Mutating an antibody Fv against Kurthia alkylhydroperoxidase

Target, alkylhydroperoxidase from Kurthia: MTPFQQLLSFDLTVQSLWGKMSEVLEKDNHLSADLKEEVRKTLAQENGCLYCKAKGKPNPRLYDEKMAVCTGYAEAFLKSKGQTPLAVTEVLNDYLTKEEKDELLAFICFITASQYLGALHQLQPIISK

Starting Fv, with heavy (HC) and light (LC) chains each numbered sequentially: VH: QVQLVETGGGLVQPGGSLRLSCEASEISSKPGPMTWVRQAPGKGLEWVSLILSSGESYLSDSLKGRFTVSRDNSKNTMNLEMNSLRAGDTAVYYCARVGVKPGGFMFVWGQGTTVTVSS VL: AIQLTQSPSSLSASVGDRVTITCQATHDIGGNLNWYQQKPGKAPKLLIYDASRLQTGVPSRFSGSGFGTTFTFTISSLQPEDIATYFCHQLGYYSLIFGPGTKVEIK

The predicted pose of the binder on its target:
Amino acid sequence: MTPFQQLLSFDLTVQSLWGKMSEVLEKDNHLSADLKEEVRKTLAQENGCLYCKAKGKPNPRLYDEKMAVCTGYAEAFLKSKGQTPLAVTEVLNDYLTKEEKDELLAFICFITASQYLGALHQLQPIISK
Amino acid sequence: QVQLVETGGGLVQPGGSLRLSCEASEISSKPGPMTWVRQAPGKGLEWVSLILSSGESYLSDSLKGRFTVSRDNSKNTMNLEMNSLRAGDTAVYYCARVGVKPGGFMFVWGQGTTVTVSS
Amino acid sequence: AIQLTQSPSSLSASVGDRVTITCQATHDIGGNLNWYQQKPGKAPKLLIYDASRLQTGVPSRFSGSGFGTTFTFTISSLQPEDIATYFCHQLGYYSLIFGPGTKVEIK
Repeated sequence: MTPFQQLLSFDLTVQSLWGKMSEVLEKDNHLSADLKEEVRKTLAQENGCLYCKAKGKPNPRLYDEKMAVCTGYAEAFLKSKGQTPLAVTEVLNDYLTKEEKDELLAFICFITASQYLGALHQLQPIISK
Repeated sequence: QVQLVETGGGLVQPGGSLRLSCEASEISSKPGPMTWVRQAPGKGLEWVSLILSSGESYLSDSLKGRFTVSRDNSKNTMNLEMNSLRAGDTAVYYCARVGVKPGGFMFVWGQGTTVTVSS
Repeated sequence: AIQLTQSPSSLSASVGDRVTITCQATHDIGGNLNWYQQKPGKAPKLLIYDASRLQTGVPSRFSGSGFGTTFTFTISSLQPEDIATYFCHQLGYYSLIFGPGTKVEIK
């Protein structure tokens, strides 16, 4: 059981469903798992979960255009405090299919909720020897 | 990378018309939102218009009815049609769009084209 | 509608001086504020994005700070090549929102 999973031990049904959602959203689908991991790392830099942040930094040197757009949108999401500017949202529509965009938005929201949970509990990084 | 080149500037009489063009080079090859911004001599930057890939457009309230923005995605171009020109429309006109960088969005600017409205 | 103001509108300083320019937003814009340099006859050049992040290739004497409604732009040691107009910029929902600019000159 990971330190994050332990945060959901107040209800085993919630813990199980959260875990299954995480597995489904993190796998290859319309968007690759590699792309989604870069989005997760981008969000983790700013959402306040030190445990989540410690799992790795974004690696922009490896980005193709689609990865750059998706991680850039995640940055705009972090800064918008509301609706993302239309020009930013429209760039996303130019690079992604509808299915890819819907998956990205769902992934961003789910990961943000998870990272906020870790942040609110002050979940600490696993210290290596 | 997208590069932007504006053309069509020049000298025009008050009440006249002019058509500006902005061509985006296709290094990344996506049609995207494009904007016009202008700067009168010695003045600040003023937003003129936004046009989306769909052709849906937005203009500054003060320019509605005189200016029209359009685009041709097959040529990767945006146009600004300026009518009933006034001395106050004298400016350098810049084309700009949202650029994609790792970790963010920013505006990419063209070099500008100069419009002078004078008798 | 969000508006940006800048102060001062112009300044003169000596080479080596610290220069500070302030930008105010009418509404909380978080970190959505950029700083541009424009030299006469040239297109605007991005210096600072997201309030405080230095654009690649921009000298470290340039910096920015702020969040919400109040932002500052600083040149730690003014150089002759820094003669320019500096303005803040925010990407709005439909439009671009610009500050009026601050003209920086050498005494």

All structures and binding effects here are model predictions, so experiments might show otherwise.

LC Tyr93 rests against target Pro85 and Leu86, sharing a backbone hydrogen bond with Leu86. Would the antibody bind better or worse after LC p.Tyr93Phe?

Prediction: Neither, it should be similar. Phenylalanine keeps the Leu86 contacts but loses Pro85, while LC Asp50 gains a salt bridge to target Lys79. The hydroxyl seems dispensable. The parent sequence, meaning the best design so far, is unchanged.

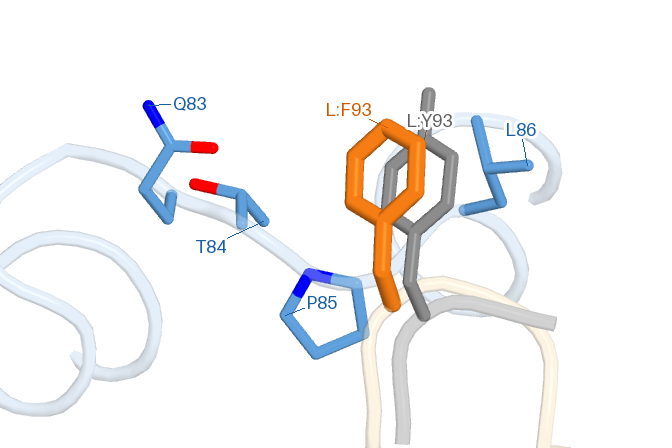
LC p.Tyr93Phe, with the old side chain gray, the new one orange, and target Gln83, Thr84, Pro85 and Leu86 blue. Throughout, dashed lines are the polar contacts of just the one model drawn; a bond that most other predictions lack is treated as absent in the text.

LC Gly31, in CDR-L1, has no stable contact with the target. How does LC p.Gly31Tyr stack up against the parent sequence on binding?

Prediction: Ahead of it. Tyrosine lies against target Lys79, and their backbones form a hydrogen bond. The ring probably adds buried surface along the lysine's hydrocarbon stem, which glycine cannot offer. The mutation joins the parent sequence.

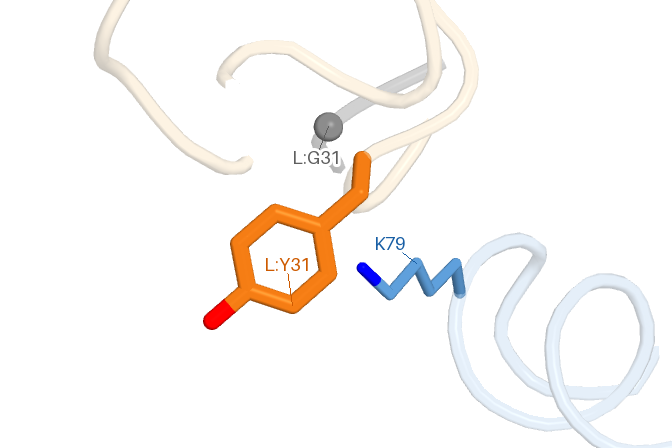
LC p.Gly31Tyr beside target Lys79.

HC Lys30 leans on target Asp94 and Tyr95, while HC Lys101 grazes target Ala68. In which direction does HC p.Lys30Ala/p.Lys101Leu shift affinity?

Prediction: Downward; affinity likely drops, and both lysines stay. The replacements touch the same residues. The LC Asp50 bridge to target Lys79 appears, but HC Ser28 loses a hydrogen bond to target Glu65. Removing positive charge near an acidic surface may hurt, though neither mutation is tested alone.

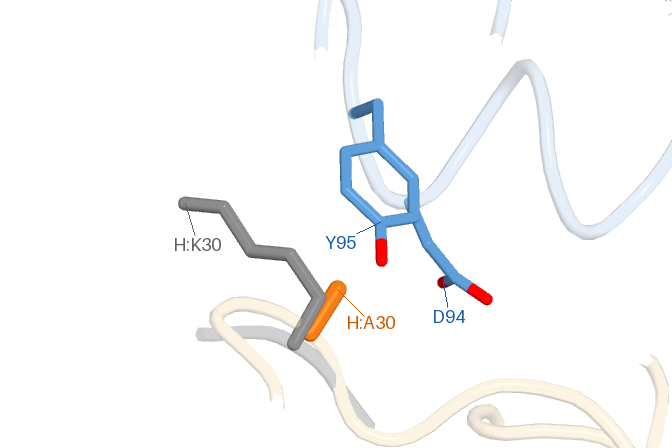
HC p.Lys30Ala with target Asp94 and Tyr95.

HC Val100, in CDR-H3, sits against target Ala68, Val69 and Tyr95. Does the HC p.Val100Ile design bind more tightly than the parent sequence?

Prediction: No, about as tightly, so valine remains. Isoleucine trades target Ala68 for Val91, HC Leu50 settles against target Leu86, and the HC Ser28 bond is lost. This hydrophobic patch seems to accept either branched side chain.

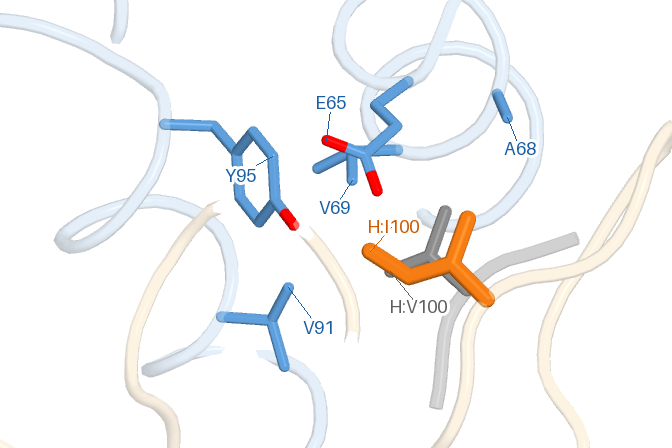
HC p.Val100Ile among target Glu65, Ala68, Val69, Val91 and Tyr95.

HC Leu50, in CDR-H2, only brushes target Leu86. Would binding be better or worse after HC p.Leu50Phe?

Prediction: Worse, apparently, and leucine is kept. Both the new ring and LC Leu91 meet target Ala87, while the HC Ser28 bond disappears. The extra bulk may disturb the fit of neighbouring loops.

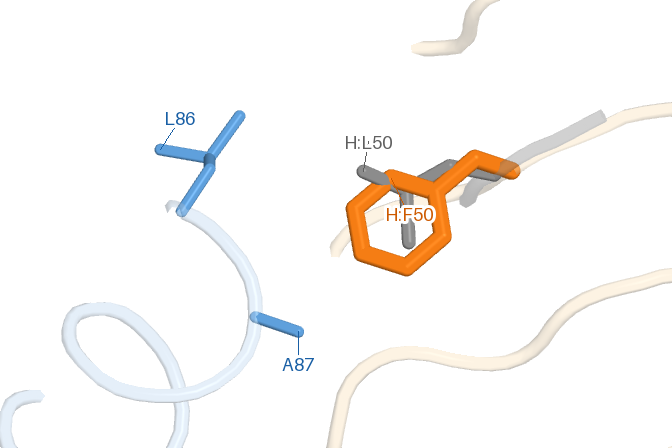
HC p.Leu50Phe near target Leu86 and Ala87.

HC Ser53 hydrogen-bonds to target Asp94. How does HC p.Ser53Thr compare with the parent sequence on binding?

Prediction: Roughly level, so serine stays. Threonine preserves the bond and adds packing against Asp94, though the HC Ser28 bond goes. The shared hydroxyl probably makes the two interchangeable.

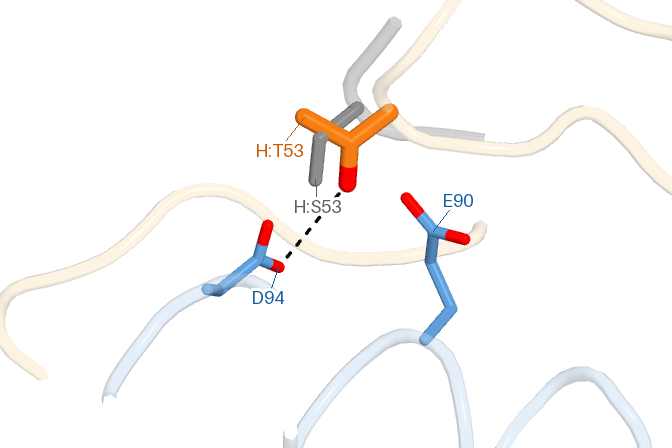
HC p.Ser53Thr with target Glu90 and Asp94.

HC Gly103, in CDR-H3, skims target Pro60, Tyr63, Ala68 and Glu75. Which way does HC p.Gly103Lys move affinity?

Prediction: Downward; affinity likely falls, and glycine is retained. Lysine makes only glancing contact with Pro60 and Glu75, forming no salt bridge. The contacts offer little explanation, but the loop may need glycine's small size or flexibility.

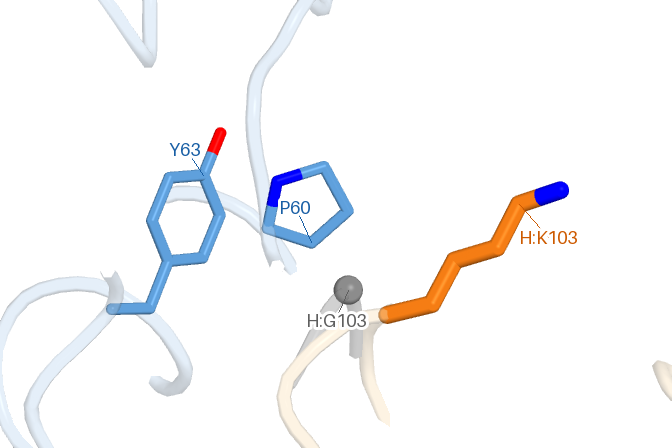
HC p.Gly103Lys near target Pro60 and Tyr63.

HC Phe107 makes no lasting target contact, and LC Leu91 rests on target Pro85. Does the HC p.Phe107Tyr/LC p.Leu91Glu design bind more tightly than the parent sequence?

Prediction: Yes, more tightly, and both mutations are carried forward. Tyrosine just reaches target Ala87, and glutamate still meets Pro85. LC Asp50 bridges to target Lys79, and LC Tyr93 gains target Thr84. Meanwhile, the HC Ser28 and Ser53 hydrogen bonds go, as does a salt bridge from LC Asp28 to target Lys81. This mixed exchange does not clearly explain the gain, and neither mutation can take sole credit.

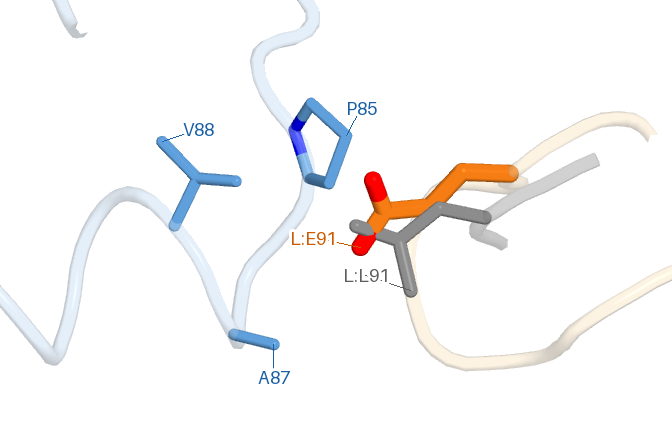
LC p.Leu91Glu with target Pro85, Ala87 and Val88.

HC Leu52 lies against target Glu90, and HC Gly103 lightly touches target Pro60 and Glu75. Would the antibody bind better or worse after HC p.Leu52Met/p.Gly103Arg?

Prediction: Far worse, apparently, and the pair is dropped. The complex cannot be modelled reliably, so its contacts are unknown. A long, positive side chain at HC 103 may again be unwelcome, but methionine could also contribute.

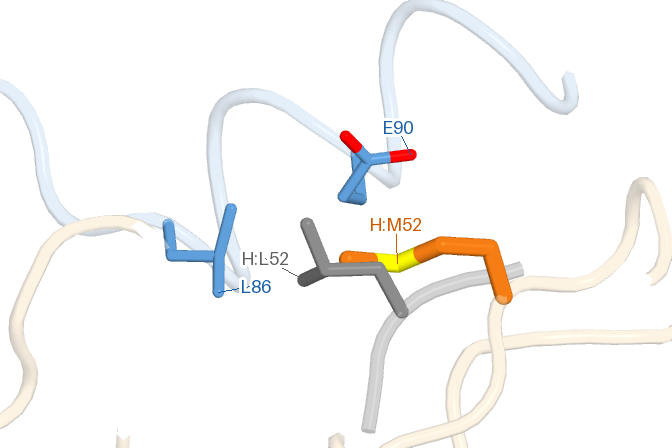
HC p.Leu52Met with target Leu86 and Glu90.

HC Leu52 contacts target Glu90, while HC Val100 covers target Ala68, Val69 and Tyr95. Where does HC p.Leu52Lys/p.Val100Met stand against the parent sequence on binding?

Prediction: Behind it, so neither is adopted. Lysine forms a salt bridge with Glu90, and methionine extends to target Glu65. Contacts also grow around target Leu86 and Asp94, but LC Arg53 loses its bridge to target Glu75. That loss, or the cost of ordering two flexible side chains, may outweigh the additions.

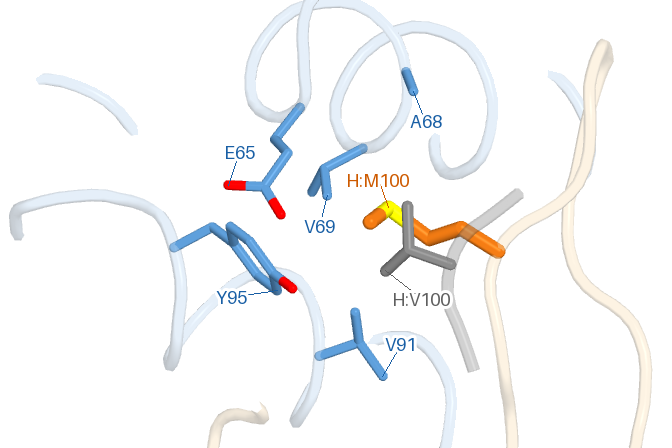
HC p.Val100Met among target Glu65, Ala68, Val69, Val91 and Tyr95.

LC Glu91, in CDR-L3, sits on target Pro85. In which direction does LC p.Glu91Tyr shift affinity?

Prediction: Downward; affinity likely drops, so glutamate stays. Tyrosine still meets Pro85, HC Ser53 regains its bond to target Asp94, and LC Tyr94 contacts target Leu86. These contacts do not explain the decline; the site may prefer a smaller or negatively charged residue.

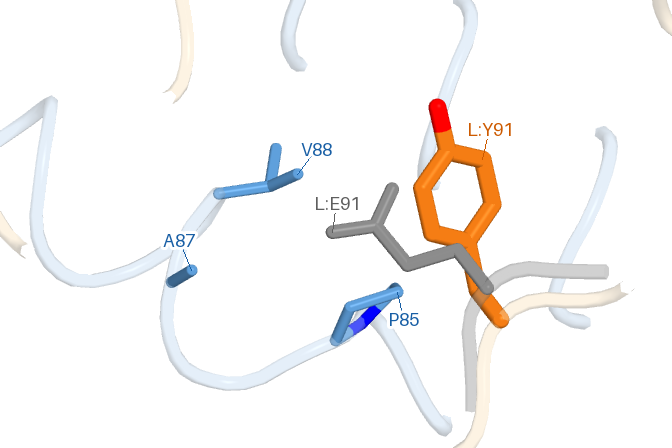
LC p.Glu91Tyr beside target Pro85, Ala87 and Val88.

HC Pro31, in CDR-H1, has only marginal contact with target Asp94. Does HC p.Pro31His make binding tighter?

Prediction: No, about as tight, and proline remains. Histidine is equally peripheral, which probably explains the tolerance.

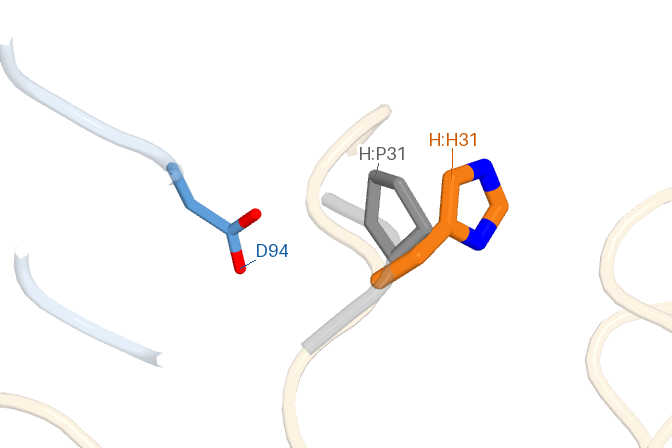
HC p.Pro31His near target Asp94.

HC Leu50 now grazes target Leu86 and Ala87. Would binding be better or worse after HC p.Leu50Val?

Prediction: Worse, apparently, and leucine stays again. The shorter valine holds no consistent target contact. Since the larger phenylalanine also fares worse, leucine's size and shape seem to suit this space.

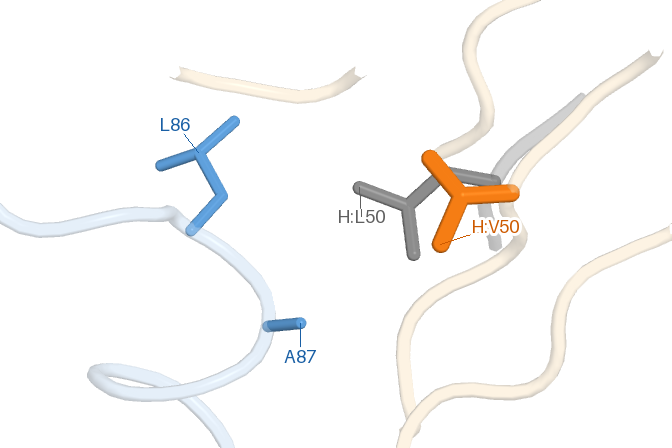
HC p.Leu50Val with target Leu86 and Ala87.

LC Tyr93 now contacts target Thr84 and Leu86, keeping its backbone bond to the latter. How does LC p.Tyr93Phe stack up against the current parent sequence?

Prediction: Roughly level, so tyrosine is kept. Phenylalanine retains those contacts and adds target Gln83. As before, the ring and backbone appear to do the work.

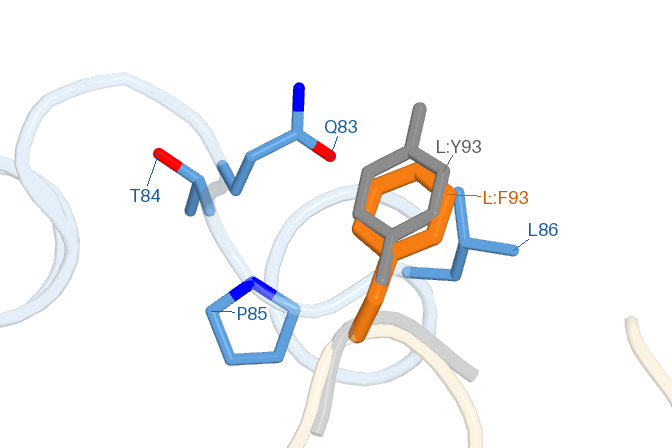
LC p.Tyr93Phe alongside target Gln83, Thr84, Pro85 and Leu86.

LC Gly30, in CDR-L1, has no persistent target contact. Which way does LC p.Gly30Arg move affinity?

Prediction: Upward; affinity likely rises, and the mutation enters the parent sequence. Arginine hydrogen-bonds to the backbone of target Leu78 and lies along Lys81. LC Tyr31 gains packing and a hydrogen bond with target Glu75, although HC Lys30 leaves target Tyr95. Arginine's reach probably lets it engage an exposed carbonyl near the helix end.

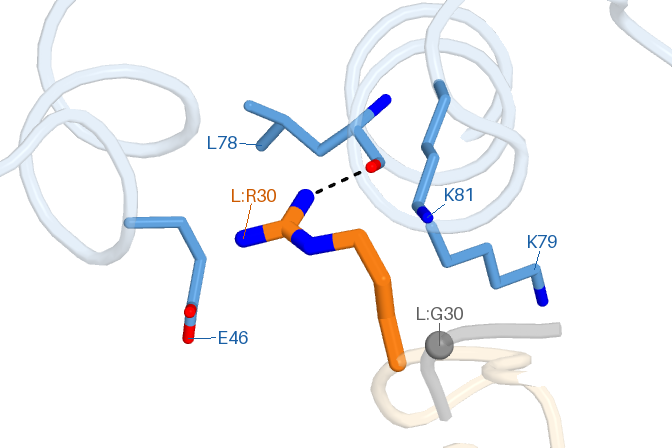
LC p.Gly30Arg with target Glu46, Leu78, Lys79 and Lys81.

HC Gly32 scarcely reaches target Asp94, and LC Arg53 forms a salt bridge with target Glu75. Does the HC p.Gly32Lys/LC p.Arg53Lys design bind more tightly than the parent sequence?

Prediction: No, about as tightly, and neither is kept. HC Lys32 pairs with Asp94, LC Lys53 preserves the Glu75 bridge, and HC Val98 gains target Ala87. However, HC Lys30 loses its packing against Asp94, and HC Pro33 leaves target Val91, so gains and losses may cancel.

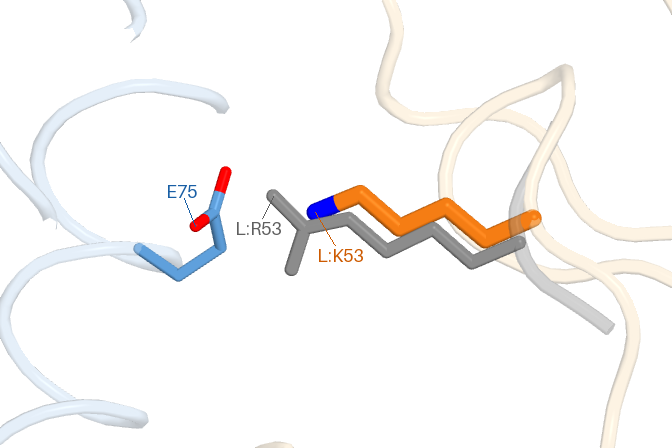
LC p.Arg53Lys beside target Glu75.

The best design overall combines HC p.Phe107Tyr with LC p.Gly30Arg/p.Gly31Tyr/p.Leu91Glu. It is predicted to bind far better than the starting Fv, with a confidently modelled interface.

Its sequence: VH: QVQLVETGGGLVQPGGSLRLSCEASEISSKPGPMTWVRQAPGKGLEWVSLILSSGESYLSDSLKGRFTVSRDNSKNTMNLEMNSLRAGDTAVYYCARVGVKPGGFMYVWGQGTTVTVSS VL: AIQLTQSPSSLSASVGDRVTITCQATHDIRYNLNWYQQKPGKAPKLLIYDASRLQTGVPSRFSGSGFGTTFTFTISSLQPEDIATYFCHQEGYYSLIFGPGTKVEIK

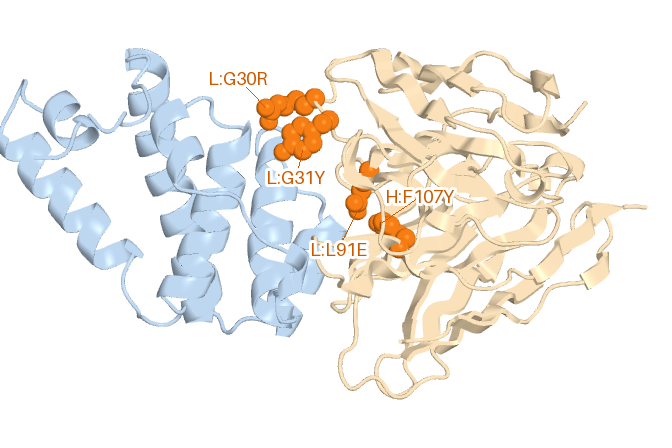
The whole final complex, with the target pale blue, the antibody pale orange, and side chains that differ from the start as orange spheres.

What does this target want from a binder? The predictions favor a hydrophobic centre, with HC Pro33, Val98, Val100 and Phe105 covering the helical surface around target Val69, Val88 and Val91. HC Leu52, HC Tyr58 and an aromatic residue at LC 93 surround target Leu86, whose backbone bonds to that of LC 93.

At the edge, they favor larger, hydrogen-bonding residues in place of the CDR-L1 glycines: LC Arg30 toward target Leu78 and Lys81, and LC Tyr31 toward target Glu75 and Lys79. They also favor HC Tyr107 and LC Glu91 as a pair. Serine or threonine serves at HC 53, and either arginine or lysine at LC 53 can pair with target Glu75.

The predictions argue against long, positive residues at HC 103, phenylalanine or valine at HC 50, and tyrosine at LC 91. They also disfavor replacing HC Lys30 and Lys101 together with nonpolar residues, or combining HC Lys52 with Met100, despite the contacts that pair adds.